Nanobody mutants against nuclear transport factor 2

The target is nuclear transport factor 2 from Ustilaginomycotina.

Target sequence: MEQVAQQFTDFYYSTFDADRSQLGSLYRPHSMLTFEGSQIQGAQGIVEKLVSLPFQKVQHKVDTRDAQPTGDGQSLVVLVTGMLLVDDGQNPLKFSQSFTLVPEGGSFYVFNDIFRLNYG

Starting nanobody, numbered sequentially rather than by an antibody scheme: DVQLVESGGGLVQAGGSLRLSCAASGFTFSTNNMYWGRQAPGKGREWVSGISFTGGRTAYASSVKGRFTISRDNAKNTLYLQMNNLKPEDTALYYCVKPKGFTLLDGNPSDDLLYWGQGTQVTVSS

A model of the two together, with the target as the first chain:
């Protein structure tokens, strides 16, 4: 399960940083994102929220990653802490993000996605 | 639309080599894991090899490990499979494969969660 979490977060953040409009295939109609307290349900709304974020360039750096089984033991909860840089600034923002990954036909999709900036 | 166009197949004697290519378009190639799959006559599709989006990680089916090498060129949006020491059992239609979402490098997801190319035929004679 650590390999699943590592491969997923590598995929997620590289895709986010390169072109976050491509993240829609990770979500399903029942998926939910909570972004800084704002709740959004469904793949289209989630991607629209992410695309609407007020920056043009972003780079995530993962500092820690933890994974545990959840539900009936086939799904994973993944907790990430790290930093992100926006718009070539030198102002890294600390963040925490939690994903719930549900297996589907040999792949995984994101059931829950919770993102928080960490103020210090 | 996702487009995956394979080339480089052909007829080769056992022990020979071939290099397959896949030209990819319609998606951001450099952020996607990519795979090669194959289908031998009378059998189902099988996963052959996977490569991470950076090229930093690779995985192989046990039947091809040590003989096949997957690689990619993100600047050219091209996936490669170098096949050495080919055997008659390697005879198959070889497919370039892209997952629709997230899939492990050595995963075997359902066909409906994958984009498959049209394939390129490899025939290995004894």
């Amino acid at each position: 399960m650590e390999q699943v979490a590592q491969q997923f977060t590598d995929f997620y953040y590289s895709t986010f940083d390169a072109d976050r409009s491509q993240l829609g295939s990770l979500y399903r109609p029942h998926s939910m994102l909570t972004f800084e307290g704002s709740q959004i349900q469904g793949a289209q709304g989630i991607v629209e929220k992410l695309v609407s974020l007020p920056f043009q360039k972003v780079q995530h750096k993962v500092d820690t990653r933890d994974a545990q089984p959840t539900g009936d033991g086939q799904s994973l909860v993944v907790l990430v802490t790290g930093m992100l840089l926006v718009d070539d600034g030198q102002n890294p923002l600390k963040f925490s993000q939690s994903f719930t990954l549900v297996p589907e036909g040999g792949s995984f999709y994101v059931f829950n996605d919770i993102f928080r900036l960490n103020y210090g | 639309d996702v487009q995956l166009v394979e080339s480089g197949g052909g007829l080769v004697q056992a022990g020979g080599s071939l290099r397959l290519s896949c030209a990819a378009s319609g998606f951001t190639f450099s952020t996607n894991n990519m795979y090669w799959g194959r289908q031998a006559p009378g059998k189902g599709r099988e996963w052959v090899s996977g490569i991470s989006f950076t090229g930093g990680r690779t995985a192989y089916a046990s039947s091809v490990k040590g003989r096949f090498t997957i690689s990619r060129d993100n600047a050219k949006n091209t996936l490669y499979l170098q096949m050495n020491n080919l055997k008659p059992e390697d005879t198959a239609l070889y497919y370039c494969v892209k997952p629709k979402g997230f899939t492990l490098l050595d995963g075997n997801p359902s066909d409906d969660l994958l984009y498959w190319g049209q394939g390129t035929q490899v025939t290995v004679s004894s």

All structures and binding effects described here are computed predictions that await experimental testing.

Mutant 1. F53M replaces a CDR2 phenylalanine that rests against Asp10 and Ser14 on a target helix. Predicted affinity is higher, and this mutant becomes the current lead. Met53 keeps the contact with target Asp10 and trades Ser14 for Phe11. A flexible, unbranched side chain may follow the helix surface more easily than a rigid ring.

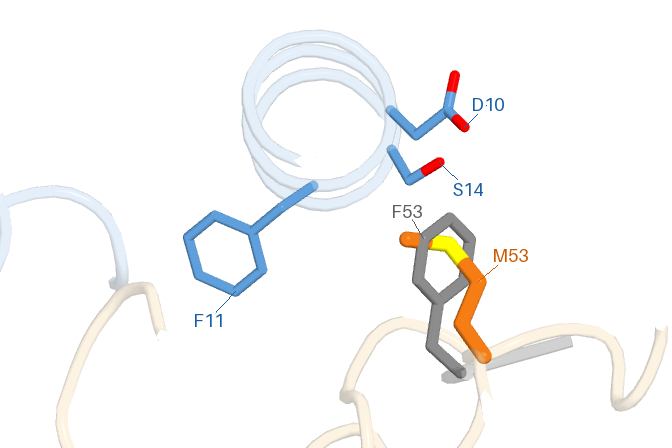
F53M beside target Asp10, Phe11 and Ser14, with the old side chain in gray, the new one in orange and target residues in blue. Throughout, dashed lines are the polar contacts of just the one model drawn; the description keeps to bonds found in a majority of the models.

Mutant 2. F102L changes the CDR3 residue that nestles among target Gln7, Phe8, Phe11 and Phe108. Predicted affinity is far lower, and the current lead stands. The mutant cannot be placed reliably on the target, so its contacts are unknown. Leucine is hydrophobic but smaller and not flat, and it probably cannot replace a ring within this aromatic cluster.

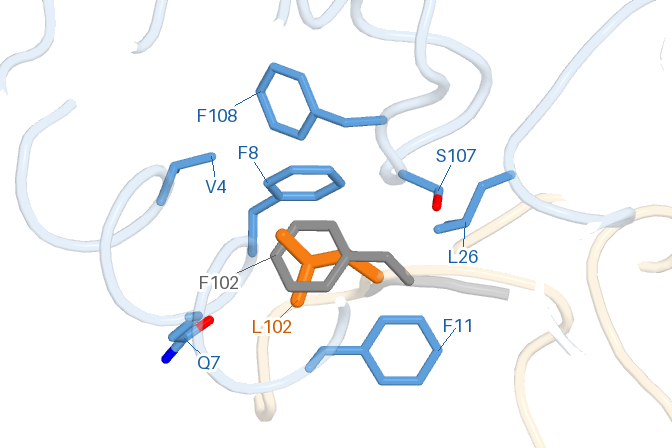
F102L with target Val4, Gln7, Phe8, Phe11, Leu26, Ser107 and Phe108.

Mutant 3. R57S removes a CDR2 arginine that only grazes target Gln7 in the current lead, while F102M replaces the ring in the aromatic cluster. The pair gives a much lower predicted affinity and is dropped. No dependable binding mode emerges. Given mutant 2, the loss of nanobody Phe102 is the likelier cause, although the effects cannot be separated.

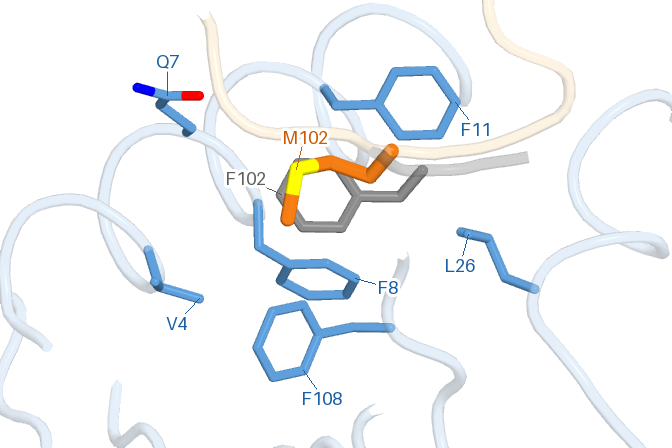
F102M with target Val4, Gln7, Phe8, Phe11, Leu26 and Phe108.

Mutant 4. L104S shortens a CDR3 leucine lying against target Val4, Gln7 and Phe108. Predicted affinity is essentially unchanged, so the current lead keeps leucine. Ser104 makes only faint contact with target Val4 and Gln7, while nanobody Phe102 gains a main-chain hydrogen bond with target Phe108. Either the leucine contributes little or the added bond offsets its loss.

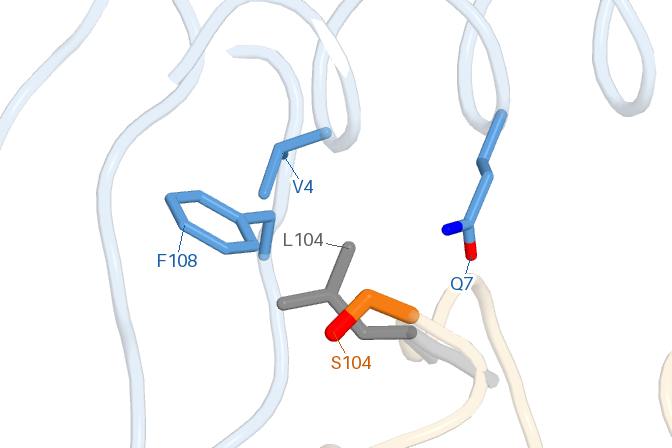
L104S with target Val4, Gln7 and Phe108.

Mutant 5. T31S alters a CDR1 residue touching target Ser14 and Thr15, and S110E alters a CDR3 residue whose backbone hydrogen-bonds to that of target Gly105. Together they give a higher predicted affinity, and both enter the current lead. Ser31 hydrogen-bonds to the side chain and backbone of target Ser14, while Glu110 retains the main-chain bond and also leans on target Gly105. Elsewhere, nanobody Thr28 meets target Ala18, and nanobody Phe102 gains the main-chain bond with target Phe108. Losing a methyl group may let the hydroxyl at position 31 approach the helix more closely, but neither mutation can be credited alone.

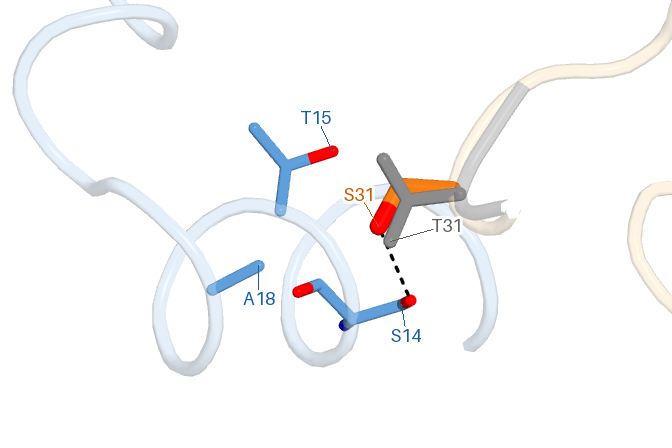
T31S with target Ser14, Thr15 and Ala18.

Mutant 6. S31Y replaces the serine bonded to target Ser14, and M53H replaces the methionine against target Asp10 and Phe11. Predicted affinity is far lower, and neither mutation is kept. Tyr31 loses the hydrogen bonds and lies instead against target Ala18, Asp19 and Gln22, while nanobody Thr28 loses its contact with Ala18. His53 touches target Phe11 and hydrogen-bonds to Ser14, and nanobody Arg57 gains contact with target Gln6 and a salt bridge to Asp10. These gains evidently do not compensate. The bulky tyrosine may displace CDR1, though the histidine could share the blame.

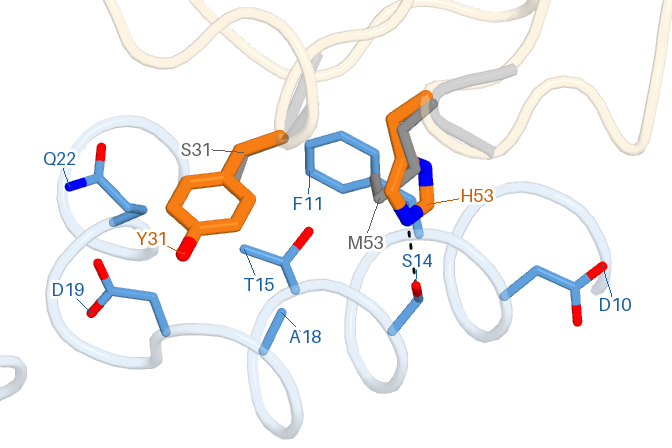
S31Y and M53H, with the previous nanobody laid onto the new pose, near target Asp10, Phe11, Ser14, Thr15, Ala18, Asp19 and Gln22.

Mutant 7. T28V swaps a hydroxyl for a methyl group on the CDR1 residue next to target Ala18. There is no appreciable change in predicted affinity, and threonine stays. Val28 touches the same alanine. The two side chains are similar in size and branching, which suggests that shape matters more than polarity for this contact.

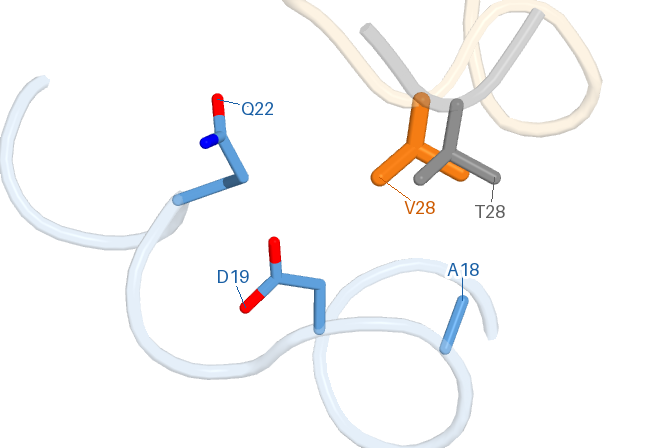
T28V with target Ala18, Asp19 and Gln22.

Mutant 8. S31N puts an amide in place of the hydroxyl that bonds to target Ser14. This mutant has a lower predicted affinity and is set aside. Asn31 merely brushes target Phe11, Ser14, Thr15 and Ala18. The nanobody also loses the Thr28 contact with target Ala18, the Phe102 main-chain bond with target Phe108 and the Thr103 bond to target Ser107. In exchange, Met53 touches target Ser14 and the Phe102 backbone bonds to target Ser107. Polarity alone seems insufficient at position 31, where a larger group may shift the whole interface.

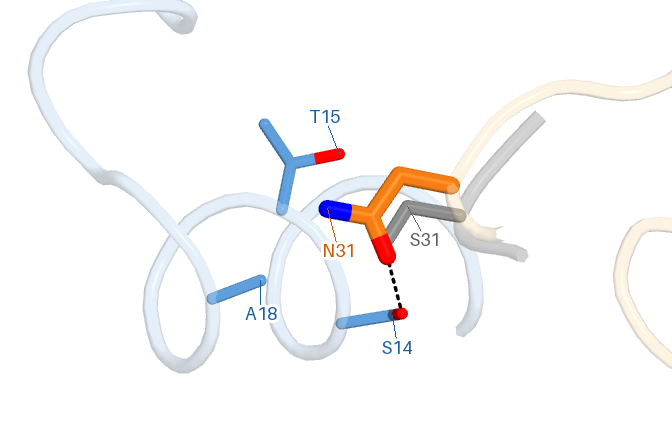
S31N with target Ser14, Thr15 and Ala18.

Mutant 9. F102V shrinks the residue in the target's aromatic cluster, and L104F enlarges its neighbor, which touches target Val4, Gln7 and Phe108. The result is a far lower predicted affinity, leaving the current lead in place. The modelled complex is too uncertain to assign contacts. A ring at position 104 apparently cannot stand in for the one removed from position 102, and it may add crowding of its own.

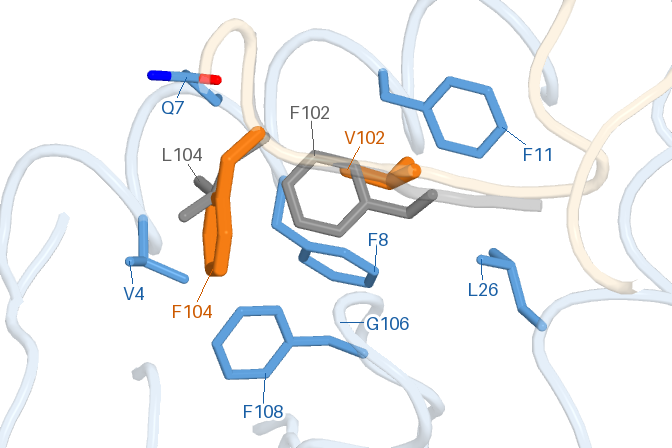
F102V and L104F, laid onto the earlier design's pose, with target Val4, Gln7, Phe8, Phe11, Leu26, Gly106 and Phe108.

Mutant 10. T28M lengthens the CDR1 side chain that rests on target Ala18. Predicted affinity is much lower, so the mutation is discarded. Met28 reaches target Asp19 as well as Ala18, but nanobody Ser31 loses its packing against target Ser14 and its bond to that residue's backbone. Since valine is tolerated here, the likely problem is length, which may push CDR1 out of position.

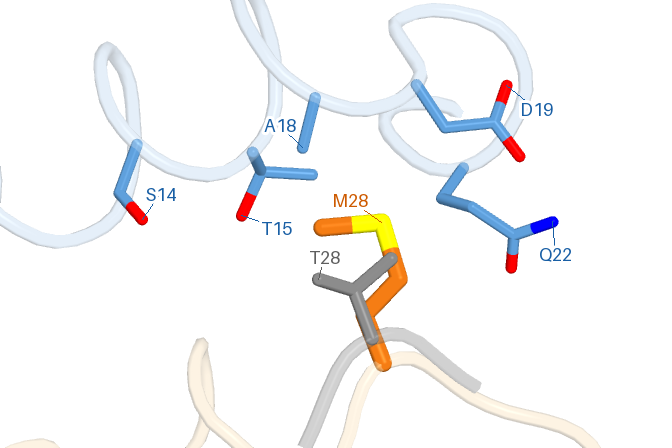
T28M with target Ser14, Thr15, Ala18, Asp19 and Gln22.

Mutant 11. L105T changes a CDR3 residue that hydrogen-bonds to target Gln7 through its backbone. Predicted affinity is far higher, making this mutant the current lead. Thr105 keeps the same bond, and the differences appear elsewhere. Nanobody Thr28 now hydrogen-bonds to target Gln22 through both backbone and side chain, and Met53 moves from target Phe11 to Ser14. The local contacts do not explain the gain, although a smaller, more polar residue may let CDR3 settle in a way that improves the overall fit.

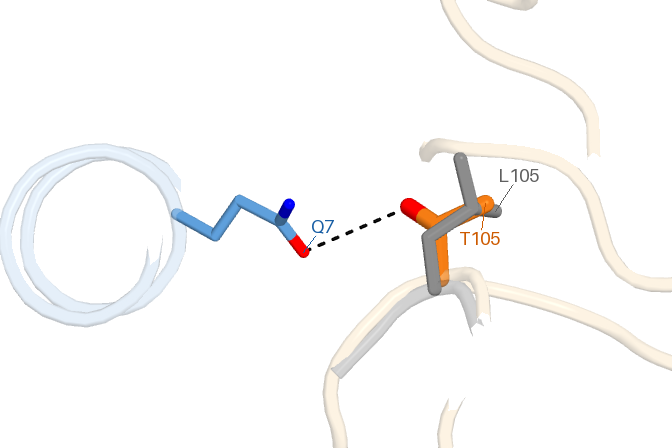
L105T with target Gln7.

Mutant 12. L104W introduces tryptophan where leucine meets target Val4, Gln7 and Phe108. Predicted affinity falls to a much lower level, and leucine is retained. The nanobody no longer adopts a well-defined position on the target. With serine tolerated at this site, the large indole probably exceeds the available space.

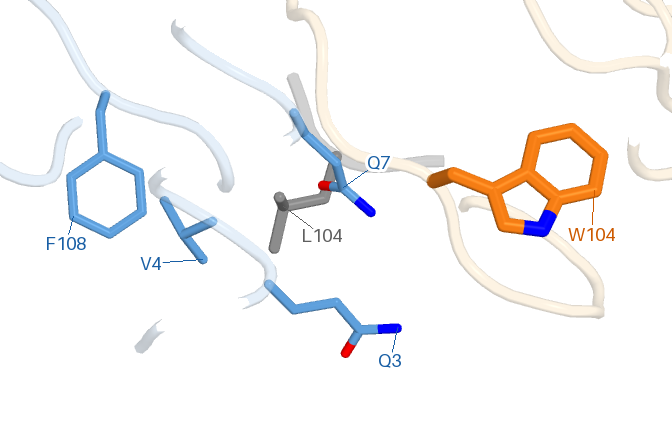
L104W with target Gln3, Val4, Gln7 and Phe108.

Mutant 13. T103V removes the hydroxyl from a CDR3 residue that hydrogen-bonds to target Ser107. Predicted affinity stays about level, and the current lead is unchanged. Val103 sits against that serine without bonding to it, while the backbone of nanobody Phe102 picks up a hydrogen bond to it. The threonine's bond thus appears replaceable when the side chain keeps its shape.

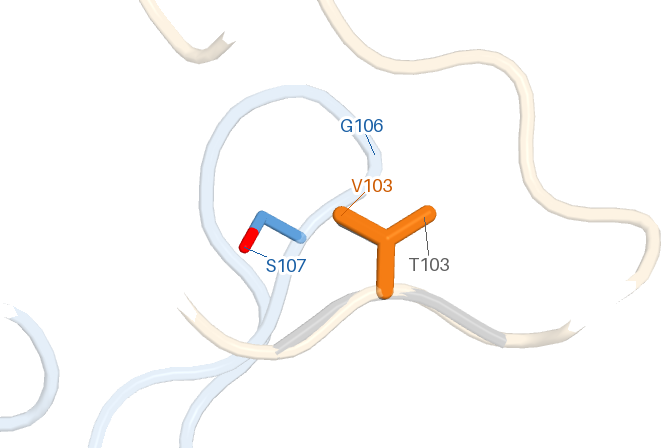
T103V with target Gly106 and Ser107.

Mutant 14. S31M replaces the serine that bonds to target Ser14 and touches Thr15, and E110Y replaces the glutamate that lies against target Gly105 and bonds to its backbone. The combination has a far lower predicted affinity and is not carried forward. No trustworthy arrangement of the complex is found. Methionine lacks a hydroxyl and is probably too long for position 31, in keeping with mutants 6 and 8, but the tyrosine may also contribute.

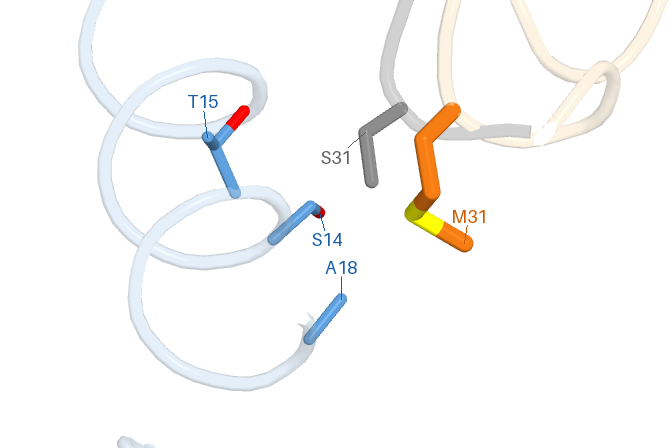
S31M with target Ser14, Thr15 and Ala18.

Mutant 15. F102I substitutes isoleucine for the ring that contacts target Gln7, Phe8, Phe11 and Phe108, at a position also bonded to the Phe108 backbone. Predicted affinity is far lower, and phenylalanine remains. The placement of this mutant is unresolved. As with leucine, hydrophobicity without a flat aromatic face appears inadequate for this site.

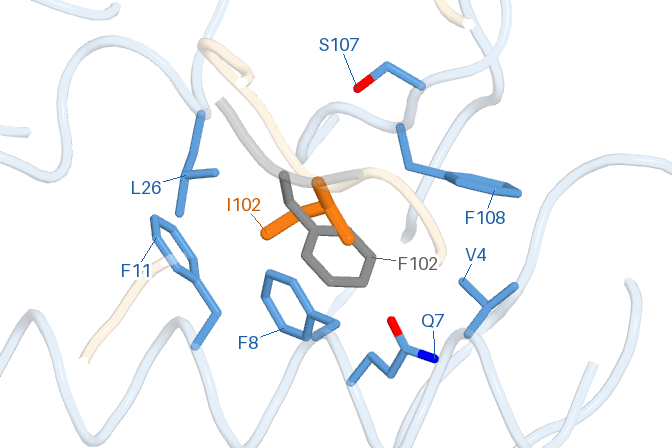
F102I with target Val4, Gln7, Phe8, Phe11, Leu26, Ser107 and Phe108.

The best design is mutant 11, which carries T31S, F53M, L105T and S110E. Its interface is modelled with confidence, and its predicted affinity is far higher than that of the starting nanobody.

Final sequence: DVQLVESGGGLVQAGGSLRLSCAASGFTFSSNNMYWGRQAPGKGREWVSGISMTGGRTAYASSVKGRFTISRDNAKNTLYLQMNNLKPEDTALYYCVKPKGFTLTDGNPEDDLLYWGQGTQVTVSS

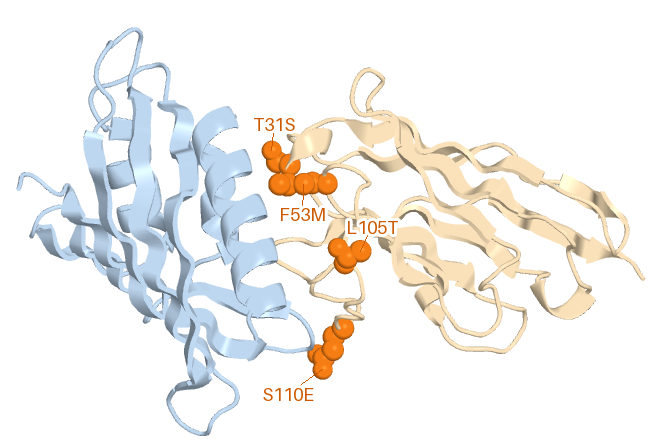
The final complex, with the target in pale blue, the nanobody in pale orange and the side chains that differ from the start as orange spheres.

Against this target, the predictions above all favor phenylalanine at nanobody position 102, set among target Phe8, Phe11 and Phe108. Around it, CDR3 relies largely on its backbone, with hydrogen bonds from Lys100 to target Ser25, Phe102 to target Phe108, Thr105 to target Gln7 and Glu110 to target Gly105. Nanobody Pro109 and Leu113 cover the target's Gly105–Gly106 loop. Threonine is strongly preferred to leucine at position 105, whereas position 103 accepts threonine or valine and position 104 accepts leucine or serine.

In CDR1, the predictions favor small side chains: serine at position 31 to bond with target Ser14, and a compact residue such as threonine at position 28, beside target Ala18 and Gln22. In CDR2, methionine suits position 53, against target Asp10 and Ser14, better than phenylalanine does. The changes to avoid are non-aromatic residues at position 102, a bulky ring at 104, a long side chain at 28 and larger residues at 31.